# Shaping a nanobody against ribosomal RNA large subunit methyltransferase H

The target is ribosomal RNA large subunit methyltransferase H from Peptoniphilaceae.

Target sequence: MLKIRVIALGKLKSRELTALSDEYVKRIRPYIPIEIVELKDERAPESLSEKEKEQVLEKEADRILENIQPGDLCIPLVIEGKTMDSVRFSETLYDMMERAQGKVVFVIGSSMGMSERVKARGDMRLSFSPMTMPHTLMRPVLLEQIYRASRIHSGHTYHK

Starting nanobody, numbered sequentially along the chain: QVQLQESGGGLVQPGGSLRLSCAASGLTGSIKYMGWFRQAPGKEREFVAMIYWSSGSTDYADSVKGRFTISRDNGKNTVYLQMDSLKPEDTAVYYCAATVRIPDGPDKSYTKFSWGQGTQVTVSS

Every structure and outcome here is a computed prediction, and none has been measured.

## Round 1: position 99

With glutamate in place of Thr99 in CDR3, predicted affinity improves. The threonine hydrogen-bonds to Arg29 on a target helix, and glutamate turns that into a salt bridge, a plausible source of the gain. Elsewhere, the binder's Thr111 adds contact with target Ile36, while its Tyr52 loses a hydrogen bond to target Asp22. This variant becomes the parent.

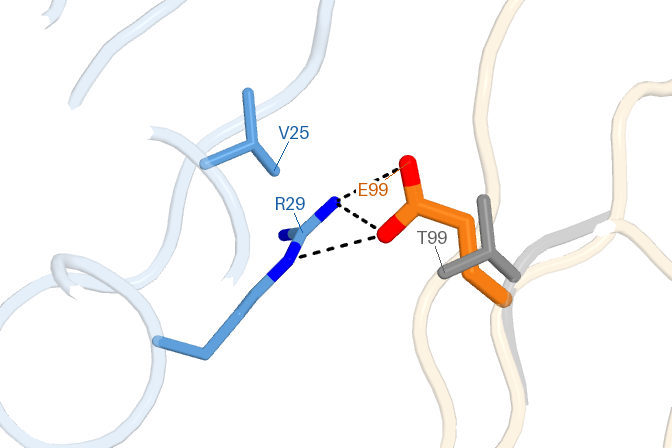
Glutamate in place of Thr99 near target Val25 and Arg29, with the old side chain gray, the new one orange and the target's residues blue. Each close-up shows one of several predicted models, with close polar atoms joined by dashes; the description keeps to bonds found in a majority of the models.

## Round 2: position 50

Aspartate in place of Met50 in CDR2 pushes predicted binding downward. Methionine lies against target Lys26, and aspartate keeps that contact and adds a salt bridge, while the binder's Trp115 loses touch with target Arg29. The new charge pair may not repay the cost of stripping water from a carboxylate. Met50 stays.

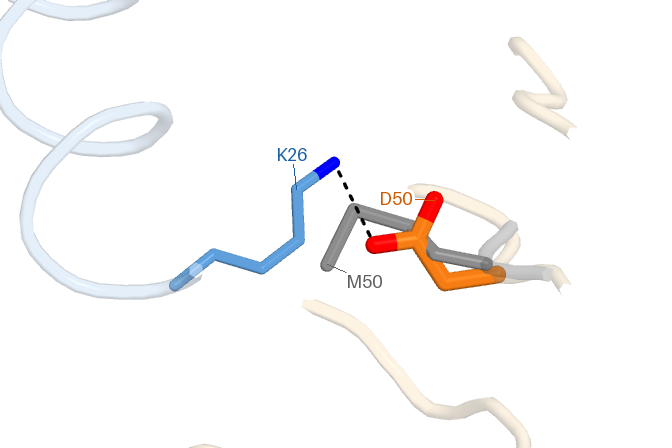
Aspartate in place of Met50, beside target Lys26.

## Round 3: position 113

The prediction for valine in place of Phe113 in CDR3 is a loss. Both residues rest against target Arg29, but an aromatic ring offers arginine a broad face that little valine probably cannot match. Phe113 stays.

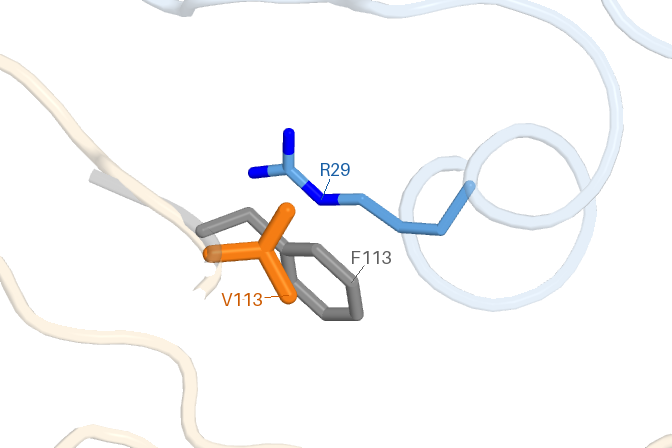
Valine in place of Phe113, beside target Arg29.

## Round 4: position 110

Against the parent, arginine in place of Tyr110 in CDR3 comes out as a predicted loss. Tyrosine lies across Glu35 and Val37 on a target strand. Arginine touches both and adds a salt bridge to Glu35, so the contacts do not explain the decline. The substitution is set aside.

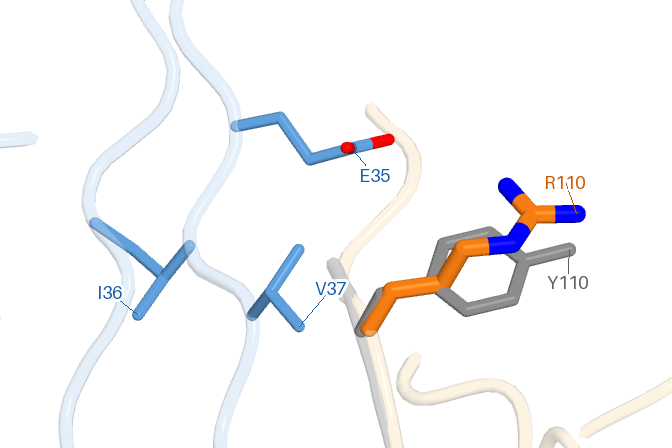
Arginine in place of Tyr110, near target Glu35, Ile36 and Val37.

## Round 5: position 111

Glutamine in place of Thr111 in CDR3 strengthens predicted binding. Both residues pair backbone to backbone with target Ile36 and nestle against it. Glutamine gives up threonine's side-chain hydrogen bond to that backbone, while neighboring Lys112 regains contact with target Glu35. The longer side chain may let this stretch sit better along the strand, and it is carried forward.

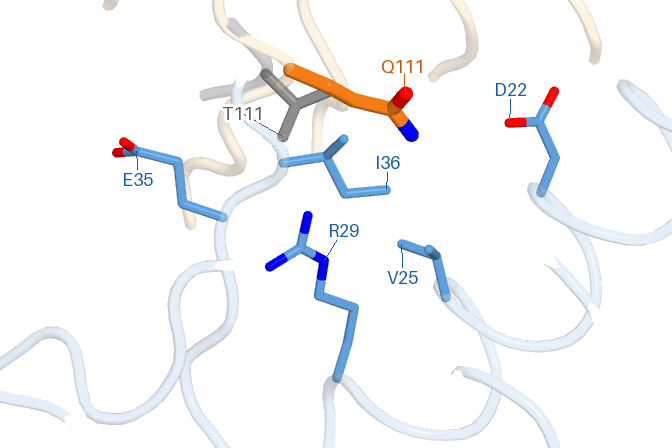
Glutamine in place of Thr111, with target Asp22, Val25, Arg29, Glu35 and Ile36.

## Round 6: positions 32, 101, 106 and 111

This variant has asparagine in place of both Lys32 in CDR1 and Arg101 in CDR3, and tyrosine in place of both Pro106 and Gln111 in CDR3. Of the two designs, the parent is predicted to bind far better.

In the parent, Lys32 forms a salt bridge with target Asp22 and Gln111 pairs with target Ile36, while Arg101 and Pro106 only graze the target. The variant cannot be placed reliably, so we cannot read its contacts or blame one substitution. All four are dropped.

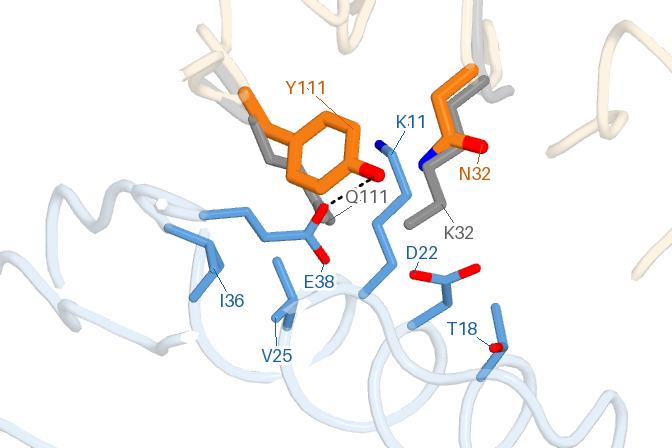
Tyrosine in place of Gln111 and asparagine in place of Lys32, with target Lys11, Thr18, Asp22, Val25, Ile36 and Glu38.

## Round 7: position 52

With phenylalanine in place of Tyr52 in CDR2, predicted affinity worsens sharply. Tyrosine only brushes target Ala19, Asp22 and Glu23, and phenylalanine brushes Asp22 alone. A polar tip may suit this acidic patch, but such faint contacts do not account for so large a drop. The parent stands.

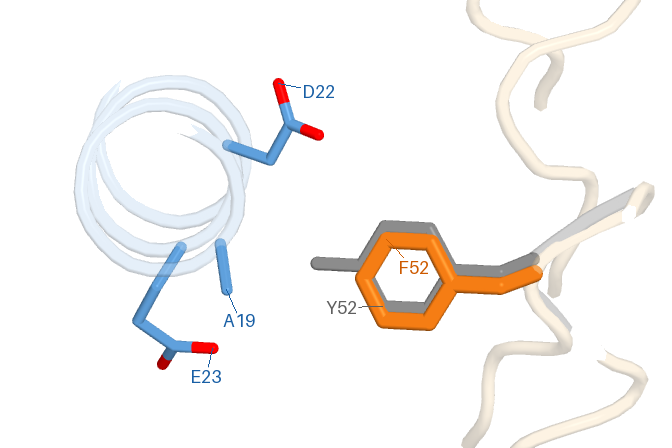
Phenylalanine in place of Tyr52, near target Ala19, Asp22 and Glu23.

## Round 8: position 55

Glycine in place of Ser55 in CDR2 moves predicted binding down. Neither residue makes lasting contact with the target, so the interface offers no explanation. The parent keeps its serine.

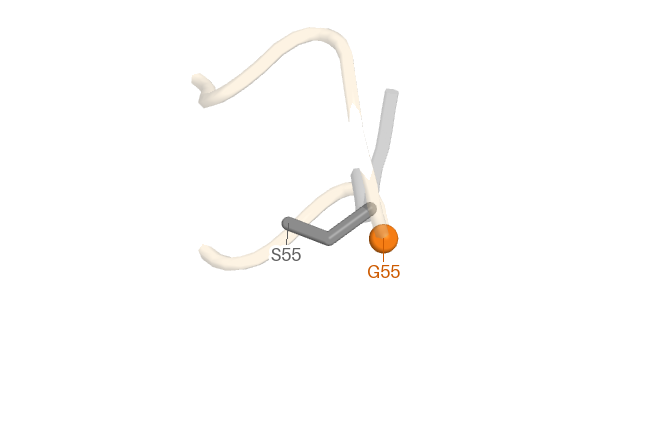
Glycine in place of Ser55, with no target residue close enough to draw.

## Round 9: position 113

The computed call for glutamine in place of Phe113 is a loss. Glutamine still lies against target Arg29, as phenylalanine does. With both a small hydrophobic residue and a longer polar one falling short, the ring itself seems to matter, and it stays.

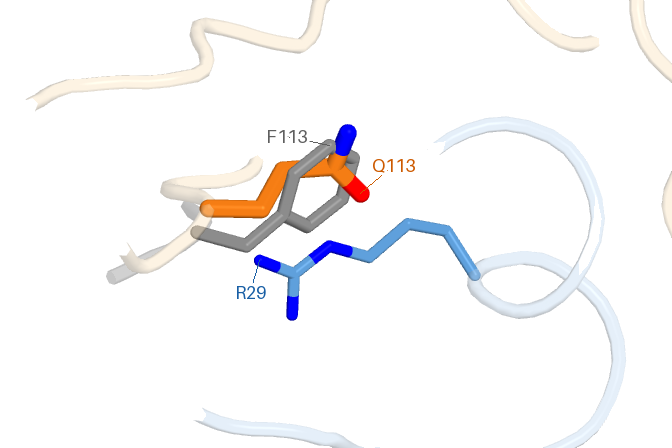
Glutamine in place of Phe113, beside target Arg29.

## Round 10: positions 33, 55, 99 and 110

Here we have phenylalanine in place of Tyr33 in CDR1, glycine in place of Ser55, leucine in place of Glu99 and arginine in place of Tyr110. Against the parent, the predicted outcome is a gain.

Where Tyr33 only skims target Lys26, phenylalanine settles against both Lys26 and Asp22. Leucine trades the salt bridge to target Arg29 for contact with Asp22 and Val25 on the same helix. Arg110 forms a salt bridge with target Glu35 but lets go of Val37, and Gly55 remains clear of the target.

The substitutions at 55 and 110 each lost on their own, so hydrophobic packing by Phe33 and Leu99 is the likelier benefit, though neither is tested alone. All four enter the new parent.

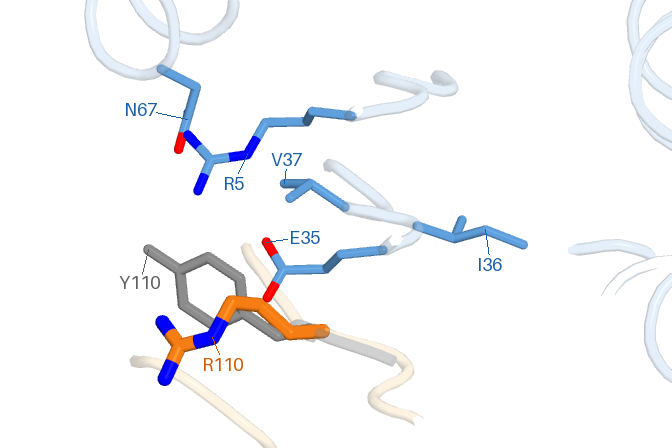
Arginine in place of Tyr110, with target Arg5, Glu35, Ile36, Val37 and Asn67.

## Round 11: position 110

Restoring tyrosine in place of Arg110 leaves predicted binding about the same. The salt bridge to target Glu35 goes, and the ring again spans Glu35 and Val37. Arginine therefore seems to contribute little to the previous gain, but it remains in the parent.

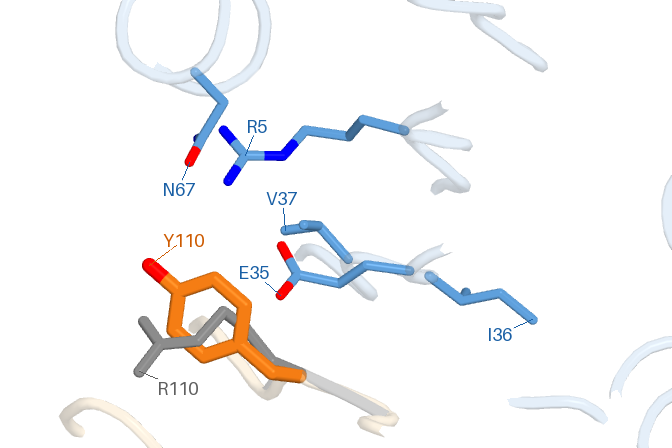
Tyrosine in place of Arg110, with target Arg5, Glu35, Ile36, Val37 and Asn67.

## Round 12: positions 50, 59, 107 and 113

This round puts tyrosine in place of Met50 and histidine in place of Asp59 in CDR2, with glycine in place of Asp107 and threonine in place of Phe113 in CDR3. The parent is by far the better predicted binder.

No trustworthy placement emerges for the variant. In the parent, Met50 touches target Lys26, Asp59 and Asp107 form salt bridges with target Lys26 and Arg63 respectively, and Phe113 covers target Arg29. Losing that ring fits the earlier losses, but the effects cannot be separated. None is kept.

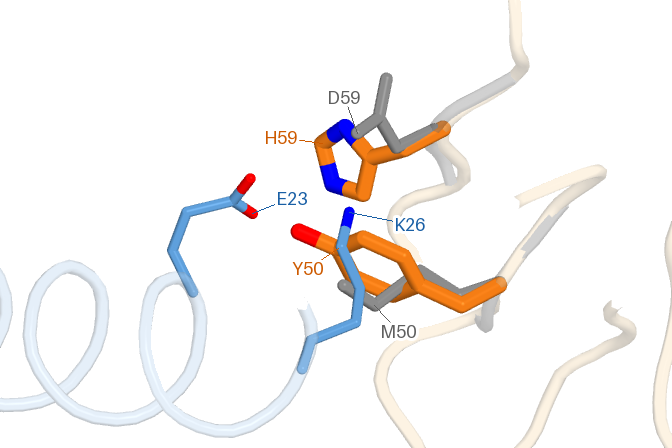
Histidine in place of Asp59 and tyrosine in place of Met50, laid onto the parent's pose near target Glu23 and Lys26.

## Round 13: positions 52, 107 and 112

With arginine in place of Tyr52, glutamate in place of Asp107 and threonine in place of Lys112 in CDR3, predicted affinity improves.

Arg52, like the tyrosine, only brushes the target helix, though its charge may suit nearby Glu23. Glu107 preserves aspartate's backbone hydrogen bond with target Lys40 and its salt bridge to Arg63. Thr112 sits against target Glu35, which the lysine hardly reaches in the parent. The framework's Glu44 also recovers a hydrogen bond to target His156. The three substitutions share the credit and are carried forward.

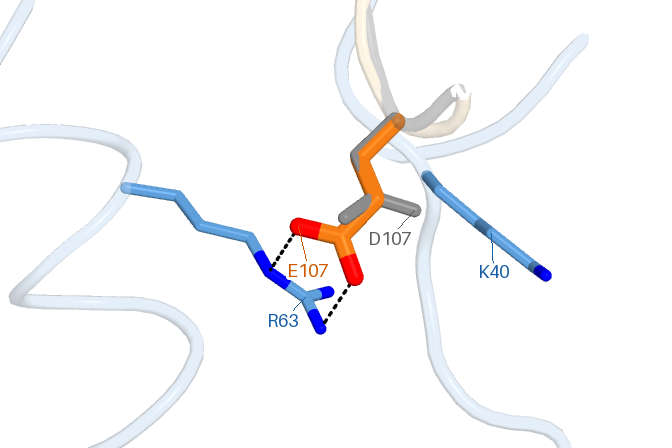
Glutamate in place of Asp107, beside target Lys40 and Arg63.

## Round 14: position 107

Returning to aspartate in place of Glu107 hardly moves predicted binding. Aspartate keeps the backbone bond to target Lys40 and touches Arg63, though without the salt bridge. That bridge looks dispensable, which points to Arg52, Thr112 or both as the source of the previous gain. Glu107 stays.

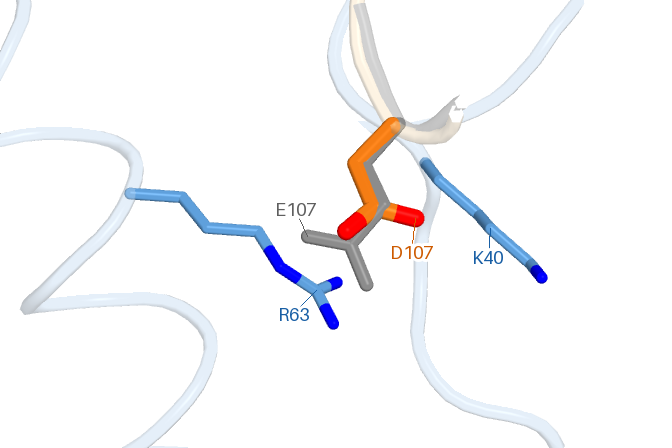
Aspartate in place of Glu107, beside target Lys40 and Arg63.

## Round 15: positions 32, 99 and 111

The computed call for leucine in place of Lys32, alanine in place of Leu99 and serine in place of Gln111 is a large loss.

Leu32 has no counterpart to lysine's salt bridge with target Asp22, and Ala99 no longer reaches Asp22 or Val25. Ser111 keeps the backbone pairing with target Ile36, but loses glutamine's packing there and the hydrogen bond it makes to Glu38 in this parent. Helix and strand contacts thin together, so no single substitution can be blamed. The parent stands.

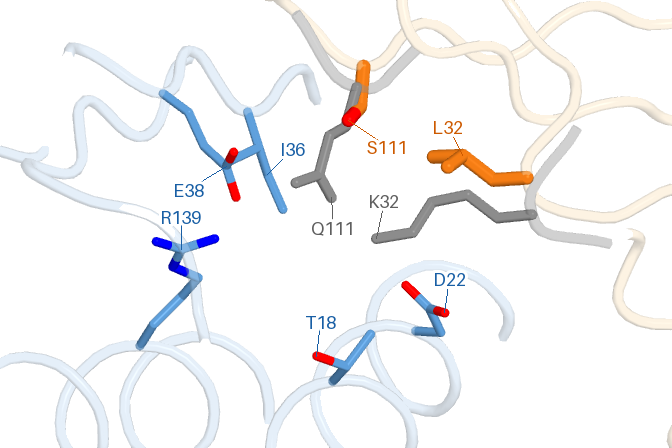
Serine in place of Gln111 and leucine in place of Lys32, with target Thr18, Asp22, Ile36, Glu38 and Arg139.

## The resulting design

The best design comes from round 13 and is predicted to bind far better than the start, with a confidently modelled interface. It carries Phe33, Arg52, Gly55, Leu99, Glu107, Arg110, Gln111 and Thr112.

Final sequence: QVQLQESGGGLVQPGGSLRLSCAASGLTGSIKFMGWFRQAPGKEREFVAMIRWSGGSTDYADSVKGRFTISRDNGKNTVYLQMDSLKPEDTAVYYCAALVRIPDGPEKSRQTFSWGQGTQVTVSS

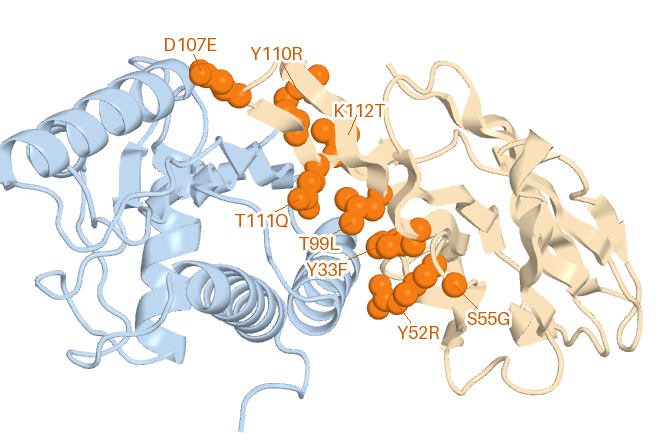
The whole final complex, with the target pale blue, the binder pale orange and side chains that differ from the start as orange spheres.

## What this target wants

On the target helix spanning Asp22 to Arg29, the predictions favor hydrophobic cover flanked by complementary charges. The binder's Phe33 and Leu99 cover Asp22, Val25 and Lys26, while its Lys32 and Asp59 pair with Asp22 and Lys26, although none of these four is tested alone. Single substitutions support methionine over aspartate at 50 and an aromatic ring at 113, against target Arg29.

Along the target's strand and adjoining loop, the models favor backbone pairing from binder positions 107, 109 and 111 to Lys40, Glu38 and Ile36. Glutamine suits 111, either acidic residue serves at 107, and tyrosine or arginine works at 110 in the later background.

The predictions argue against phenylalanine at 52, where polar-tipped residues appear in the better designs, and against stripping side-chain contacts from helix and strand together. They also caution against counting on a new salt bridge, which accompanies a gain at 99 but losses when added alone at 50 and 110.